# Substitutions in a nanobody modelled against ubiquitin-related modifier 1

The target is ubiquitin-related modifier 1 from Pezizomycotina: MTTETLNIMVEFTGGLEMLFSDQRNHKLTIPQTDSKGDPVTVGWLVNYLCEEIMQDSRKDMFILDDHVRPGILVLINDADWELEGEASYVLQPNDNILFVSTLHGG

The starting nanobody, numbered sequentially like the target, is: EVQLVESGGGLVQPGGSLRLSCTASGMIGRVLSMGWYRQAPGNQRELAATIGPRGGAKYADSVKGRFTISRDKNTVYLQMNSLKPEDTAVYYCHLRELLPDPRLVHYWGQGTQVTVSS

Here is the predicted structure of the unmutated complex.
Amino acid sequence: MTTETLNIMVEFTGGLEMLFSDQRNHKLTIPQTDSKGDPVTVGWLVNYLCEEIMQDSRKDMFILDDHVRPGILVLINDADWELEGEASYVLQPNDNILFVSTLHGG
Amino acid sequence: EVQLVESGGGLVQPGGSLRLSCTASGMIGRVLSMGWYRQAPGNQRELAATIGPRGGAKYADSVKGRFTISRDKNTVYLQMNSLKPEDTAVYYCHLRELLPDPRLVHYWGQGTQVTVSS
């Protein structure tokens, strides 16, 4: 059998869309498992976005020290990822992952 | 303007129980979490429990197994069982809101006193 895939929606707001072709919404088809055979997670997705989707060389506006940059909120189906397992959350079909830059303060 | 209305504090004997409630109104954005922080005299305010819109909850180690946080729409409840004198504090309802522009804003209730004393 070939590798199974997932369909997810990834959204960028607060200016992050500039790193991703000024496109807010990205409908992605991704593998269900990573290269080691483990289920793909939000942590895997962050790396995937930087390596495969980002159209801008300024990776440091999104990632710092291999983690999502402080000041960026990650919402998993409208819930703060802090309450859902953060980078370890296993992606599910039709998930909506929203990345929000809040560096404006608030 | 977000308003937080708290209730349920009081004086209770060690081993007793209290239930706090907090109802939020006036939100124009997305509520990321609601919960309770507490502050004993001379101490810094610390997290007791927090809950998200999908029911994911986080607790301070000092209250795990004794406190249970739950929510019903914009009302959050903290069931406090097996209360100890060290739980004596002012308990503040806390809400994190993501405004549409976007901005992250924190709101605090007035606080309710919980006193655990024989």

All structures and outcomes are computed rather than measured, so every statement about binding is a prediction from a modelled interface.

1. The Gly56Pro, Leu98Val and Leu104Arg variant is predicted to bind far less tightly than the starting design. Originally, binder Leu98 in CDR3 rests against target Leu73 and Val100, while binder Gly56 and Leu104 only graze the surface. The variant has no reliable pose, but a shorter side chain and a new charge may both suit this nonpolar patch poorly. The starting design is retained.

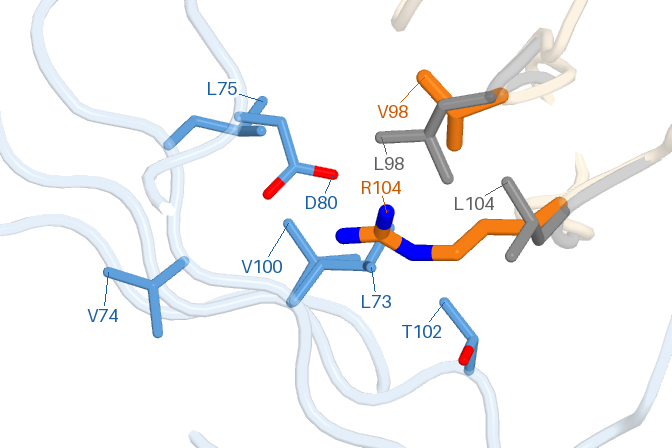
Leu104Arg and Leu98Val are overlaid on the earlier pose, with old side chains gray, new ones orange and target residues, including Leu73 and Val100, blue. Dashes in these pictures mark polar contacts in a single prediction; a bond that most other predictions lack is treated as absent in the text.

2. With Leu32Asp, Arg54Met and Gly56Asn, predicted affinity falls sharply below that of the starting design, which is kept. Binder Leu32 had touched target Leu75, and binder Arg54 had formed a salt bridge with target Glu84. No dependable complex emerges. Adding a negative charge while removing a positive one plausibly works against so acidic a surface.

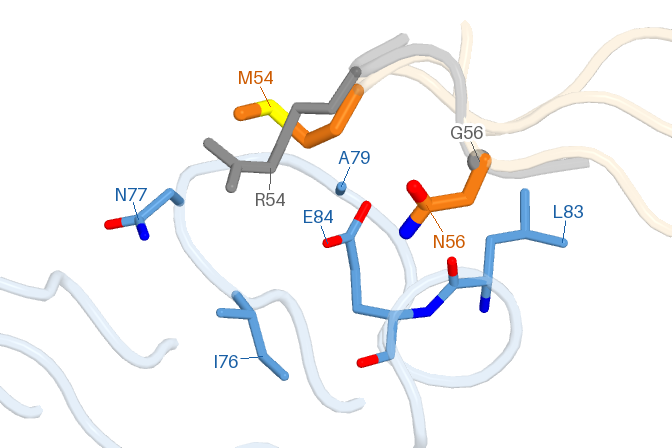
Arg54Met and Gly56Asn are overlaid on the earlier pose near target Asn77, Ala79 and Glu84.

3. Leu32Pro, Lys58His and Arg96Tyr are together predicted to be favorable for binding. In CDR1, Pro32 keeps the contact with target Leu75, adds Ala79 and Asp80, and forms a hydrogen bond between its backbone and that of Asp80. Proline's restricted backbone may help hold this arrangement. Binder Tyr96 exchanges arginine's salt bridges to target Asp80 and Glu82 for packing against Leu73 and Asp80 and a hydrogen bond to Asp80, as befits a nonpolar ring with a polar tip. Binder position 58 also loses its salt bridge to target Glu82, and binder Arg54 its packing on target Ala79. Closer fit apparently outweighs these losses, although no single substitution can be credited. All three are carried forward.

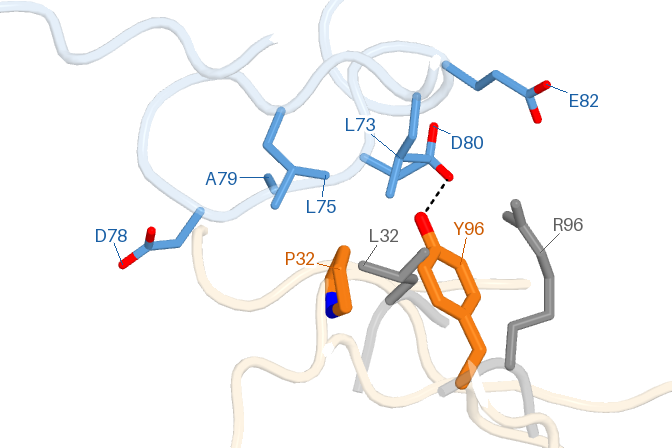
Leu32Pro and Arg96Tyr are shown with target Leu73, Leu75, Asp80 and Glu82.

4. With Ser33Gly and Gly52Leu, the binder is predicted to fall far short of design 3, now the best design so far. Both original residues lie at the fringe of the interface near target Leu83, and the variant cannot be placed with confidence. Such slight contacts do not explain the loss, though leucine may crowd CDR2 where glycine fits.

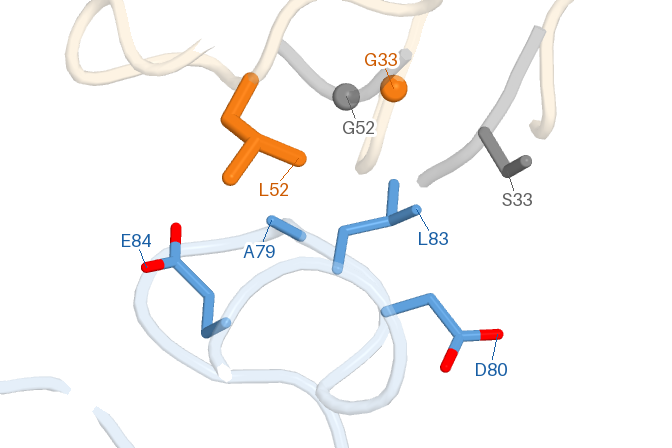
Gly52Leu and Ser33Gly are shown with target Asp80 and Leu83.

5. In silico, Tyr96Arg and Leu98Thr should greatly lower affinity relative to design 3. The binder adopts a different pose, in which Arg96 still contacts target Leu73 and regains the salt bridges to Asp80 and Glu82. Binder Thr98 meets target Val100 and Ser101, whereas leucine spanned Leu73 and Val100. Restored charge pairing is therefore not enough, perhaps because the small, polar threonine covers the hydrophobic patch poorly.

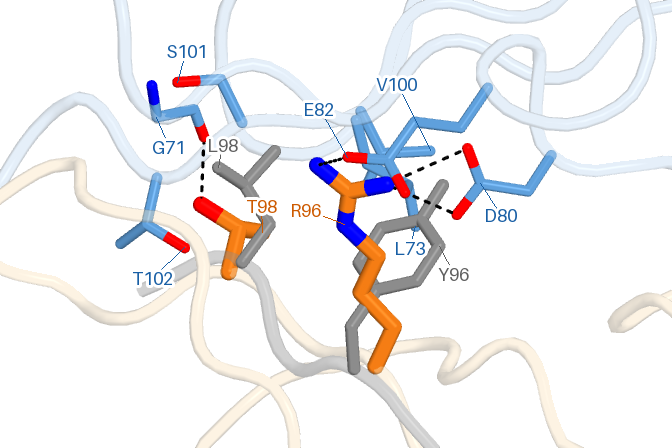
Tyr96Arg and Leu98Thr are shown near target Leu73, Asp80 and Val100, with the old binder overlaid on the new pose.

6. The computed verdict on Tyr96Thr and Pro102Leu is that binding is much worse than in design 3. There, binder Tyr96 engages target Leu73 and Asp80, and binder Pro102 lies against target Gly14 and Val100. The new contacts are uncertain, but threonine probably lacks tyrosine's reach, and leucine may alter the turn of CDR3.

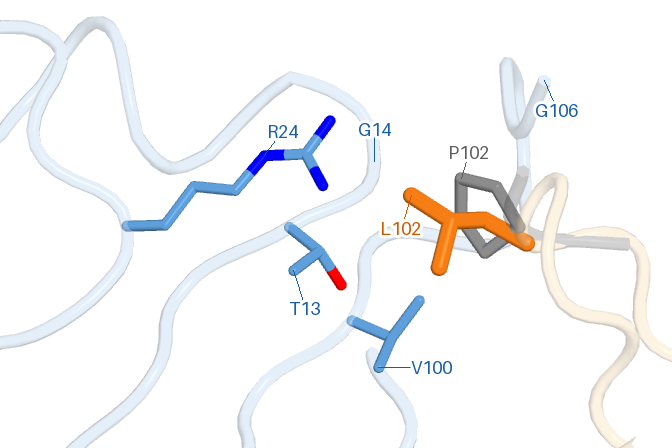
Pro102Leu is shown with target Thr13, Gly14 and Val100.

7. The Arg30Trp, Gly52Ala and Pro53Val variant is expected to bind far less tightly than design 3. In that design, binder Arg30 forms salt bridges with target Glu11 and Asp78, while binder Pro53 sits against target Asp78 and Ala79. Tryptophan cannot supply the charge, and the other substitutions may reshape CDR2, although no trustworthy pose is available to check either idea.

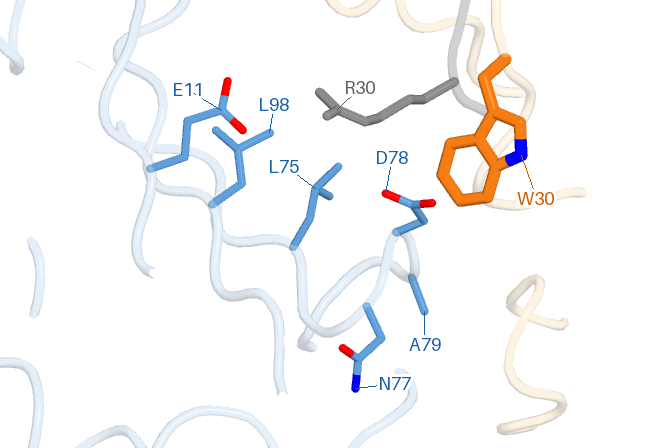
Arg30Trp is overlaid on the earlier pose near target Glu11 and Asp78.

8. With Ile51Lys, Gly52Phe and His58Tyr, modelled affinity decreases steeply from that of design 3. All three original residues merely brush target Leu83, so lost contacts explain little, and the variant's placement is unresolved. A charge at binder position 51 or a ring at 52 could disturb CDR2 itself.

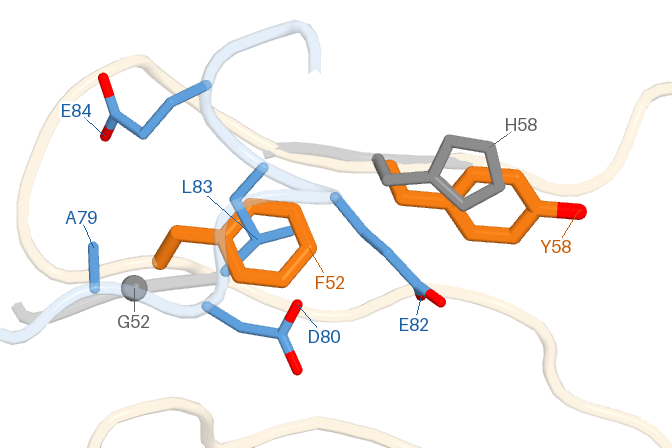
Gly52Phe and His58Tyr are overlaid on the earlier pose near target Glu82 and Leu83.

9. Gly52Trp with Leu104Arg is predicted to be strongly unfavorable. In design 3, which remains the best design so far, binder Leu104 lies against target Leu73 and Thr102. The variant yields no convincing complex. Arginine may be a poor partner for that uncharged surface, and tryptophan again puts bulk where the binder had only glycine.

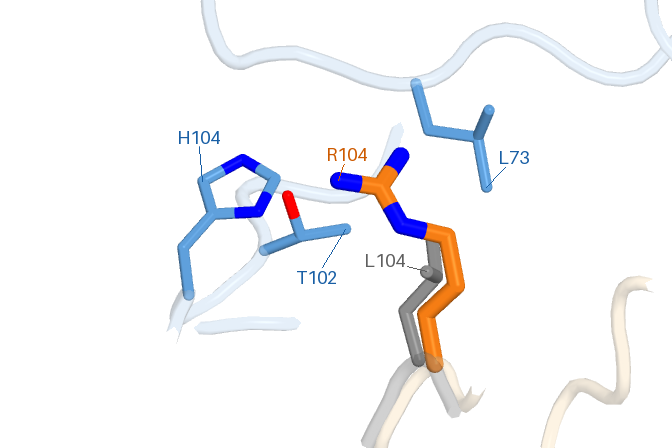
Leu104Arg is overlaid on the earlier pose near target Leu73 and Thr102.

10. Carrying Arg30Gly, Ile51Pro and Pro53Leu, the binder is predicted to underperform design 3 by a wide margin. Glycine cannot make arginine's salt bridges to target Glu11 and Asp78. Moving proline from binder position 53 to 51 may also distort the loop that meets target Ala79, though the bound arrangement is left undefined.

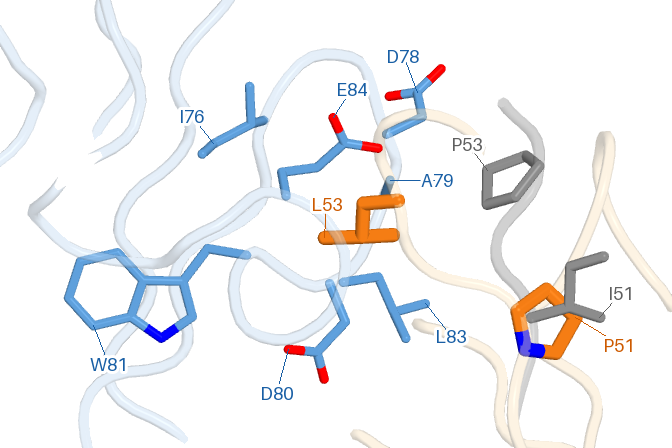
Pro53Leu and Ile51Pro are overlaid on the earlier pose near target Asp78, Ala79 and Leu83.

11. By calculation, Arg30Lys, Ser33Val and Arg54Tyr should leave affinity far below that of design 3. Lysine preserves the charge facing target Asp78, but tyrosine cannot replace the salt bridge from binder Arg54 to target Glu84. Valine adds a branched side chain where serine only skimmed target Asp80 and Leu83. With no credible pose, these effects cannot be separated.

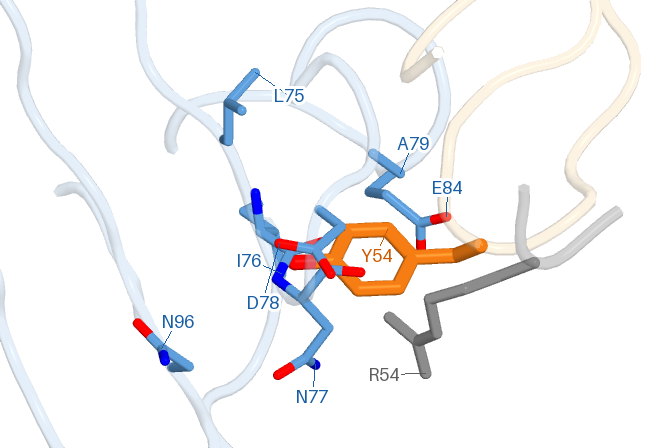
Arg54Tyr is overlaid on the earlier pose near target Asn77 and Glu84.

12. The computed verdict on Arg30Lys and Ala57Trp is that binding improves over design 3. Binder Lys30 gives up the salt bridge to target Glu11, keeps the one to Asp78, and now packs against target Asp78 and Leu98. Lysine's charged tip and hydrocarbon stem seem suited to this mixed site. Binder Trp57, like the alanine before it, hardly reaches target Leu83, so the contacts point to lysine without isolating its effect. The result also suggests that the loss in design 11 involved its other substitutions. Arg30Lys and Ala57Trp are both carried forward.

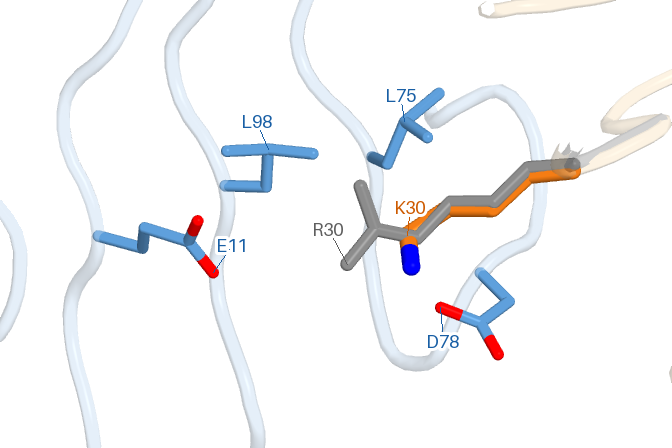
Arg30Lys is shown with target Glu11, Asp78 and Leu98.

13. The Lys30Tyr, Pro32Tyr and Gly56Trp variant is predicted to bind far less tightly than design 12, now the best design so far. Large rings replace the lysine paired with target Asp78, the proline fitted against target Leu75, Ala79 and Asp80, and a peripheral glycine. No reliable pose results, plausibly through both crowding and loss of charge.

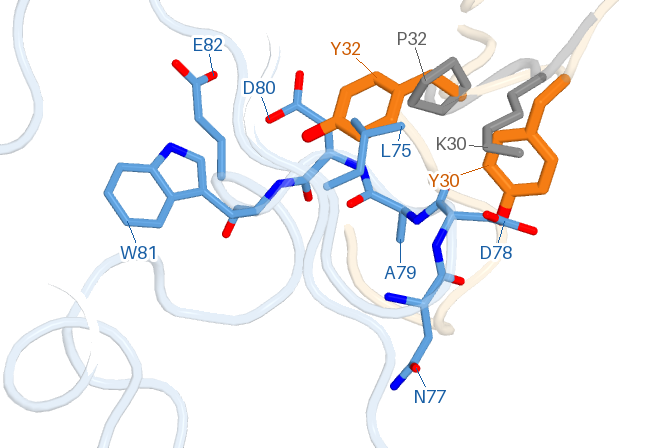
Pro32Tyr and Lys30Tyr are overlaid on the earlier pose near target Leu75, Asp78 and Asp80.

14. With Pro32Leu, His58Lys and Pro102Gly, expected affinity drops far below that of design 12. The first two substitutions restore starting residues, yet this variant, unlike the start, cannot be positioned with confidence. Binder Leu32 originally lacked the backbone hydrogen bond to target Asp80, and glycine removes the ring that met target Gly14 and Val100. Losing both prolines may loosen both loops.

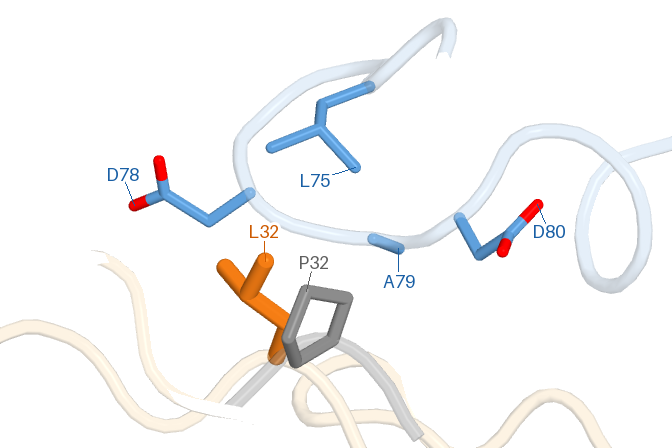
Pro32Leu is shown with target Leu75, Ala79 and Asp80.

15. Thr50Leu, Tyr96Trp and Pro102Ala are predicted to be unfavorable relative to design 12. Binder Leu50 gains packing against target Leu83. Binder Trp96 still covers target Leu73 and Asp80 but lacks tyrosine's hydrogen bond, and binder Ala102 makes only glancing contact around target Gly14 and Val100. The added hydrophobic contact apparently fails to repay these losses.

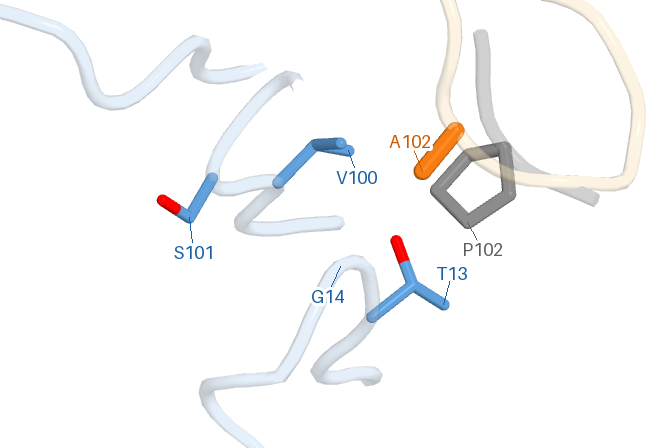
Pro102Ala is shown with target Gly14 and Val100.

16. With Pro32Thr, Pro53Leu and Tyr96Phe, the binder is modelled as performing far below design 12. Both prolines had rested against target Ala79, and phenylalanine lacks the hydroxyl that tyrosine can offer target Asp80. The new interface is uncertain, but less constrained loops and a missing hydrogen bond could each contribute.

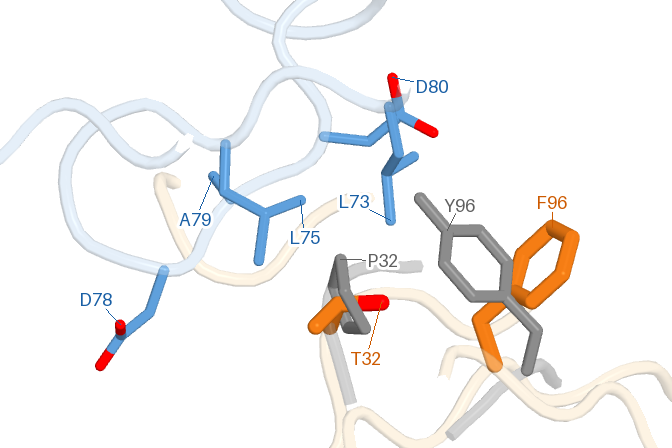
Pro32Thr and Tyr96Phe are overlaid on the earlier pose near target Leu73, Leu75 and Asp80.

17. In silico, Gly56Glu and Leu104Asp should sharply reduce affinity relative to design 12. Binder Gly56 lies near target Glu84, which could repel a glutamate, while aspartate replaces the leucine covering target Leu73 and Thr102. The variant has no well-defined pose, and acidic side chains appear ill matched to both sites.

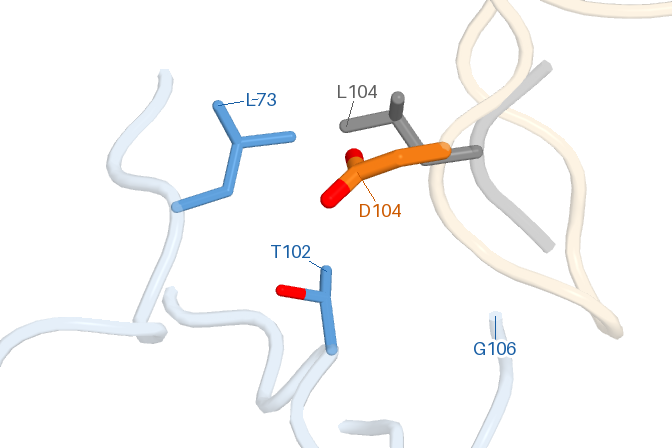
Leu104Asp is overlaid on the earlier pose near target Leu73 and Thr102.

18. For Pro32Gly, Arg54Lys and Trp57Asn, the predicted verdict is much weaker binding than in design 12. There, binder Arg54 lies along target Asn77 and forms a salt bridge with Glu84. Lysine keeps the charge but has less reach, glycine may slacken CDR1 beside target Asp80, and binder Trp57 had little contact to lose. Without a dependable structure, the cause remains open.

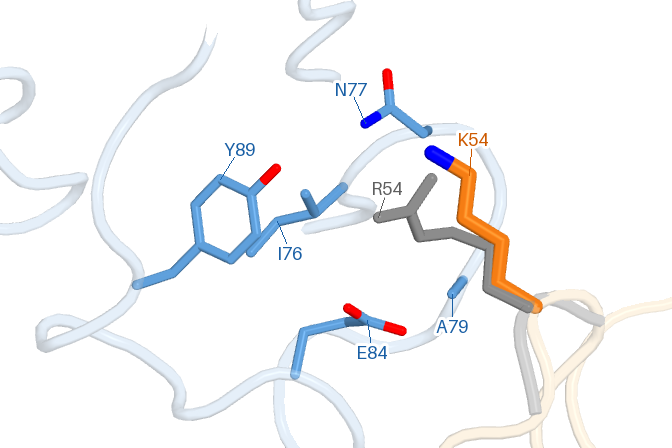
Arg54Lys is overlaid on the earlier pose near target Asn77 and Glu84.

The best design overall is design 12, which carries Arg30Lys, Leu32Pro, Ala57Trp, Lys58His and Arg96Tyr. It is predicted to bind far better than the start, and its interface is modelled with moderate confidence.

Its sequence is: EVQLVESGGGLVQPGGSLRLSCTASGMIGKVPSMGWYRQAPGNQRELAATIGPRGGWHYADSVKGRFTISRDKNTVYLQMNSLKPEDTAVYYCHLYELLPDPRLVHYWGQGTQVTVSS

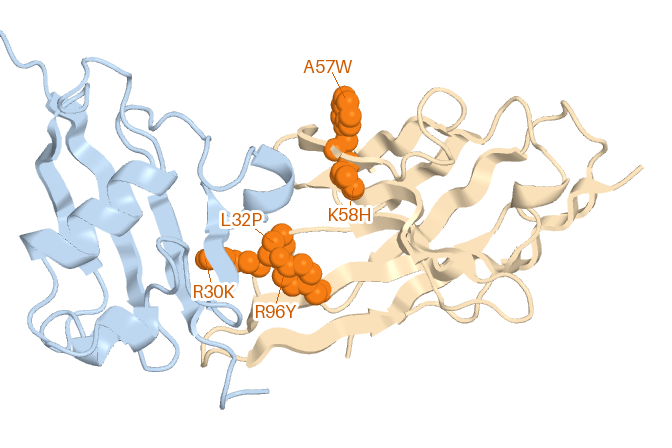
The final complex is shown with the target pale blue, the binder pale orange and side chains that differ from the start as orange spheres.

Against this target, the predictions favor a binder that combines positive charges facing the acidic residues with close packing on the neighbouring nonpolar surface. The charges come from binder Lys30, at target Asp78, and binder Arg54, at target Glu84. Compact prolines at binder positions 32 and 53 fit around target Ala79, with Pro32 also making a backbone hydrogen bond to target Asp80. At binder position 96, the preferred residue is tyrosine, which both packs against target Leu73 and hydrogen-bonds to Asp80. The nonpolar binder residues Leu98, Pro102 and Leu104 cover the patch formed by target Gly14, Leu73, Val100 and Thr102.

The predictions disfavor designs that enlarge binder Gly52, replace the interface prolines, remove the positive charge at 30 or 54, shorten binder Leu98 or put a charge at 104. Because every design changes several residues at once, these preferences are inferred from combinations of substitutions.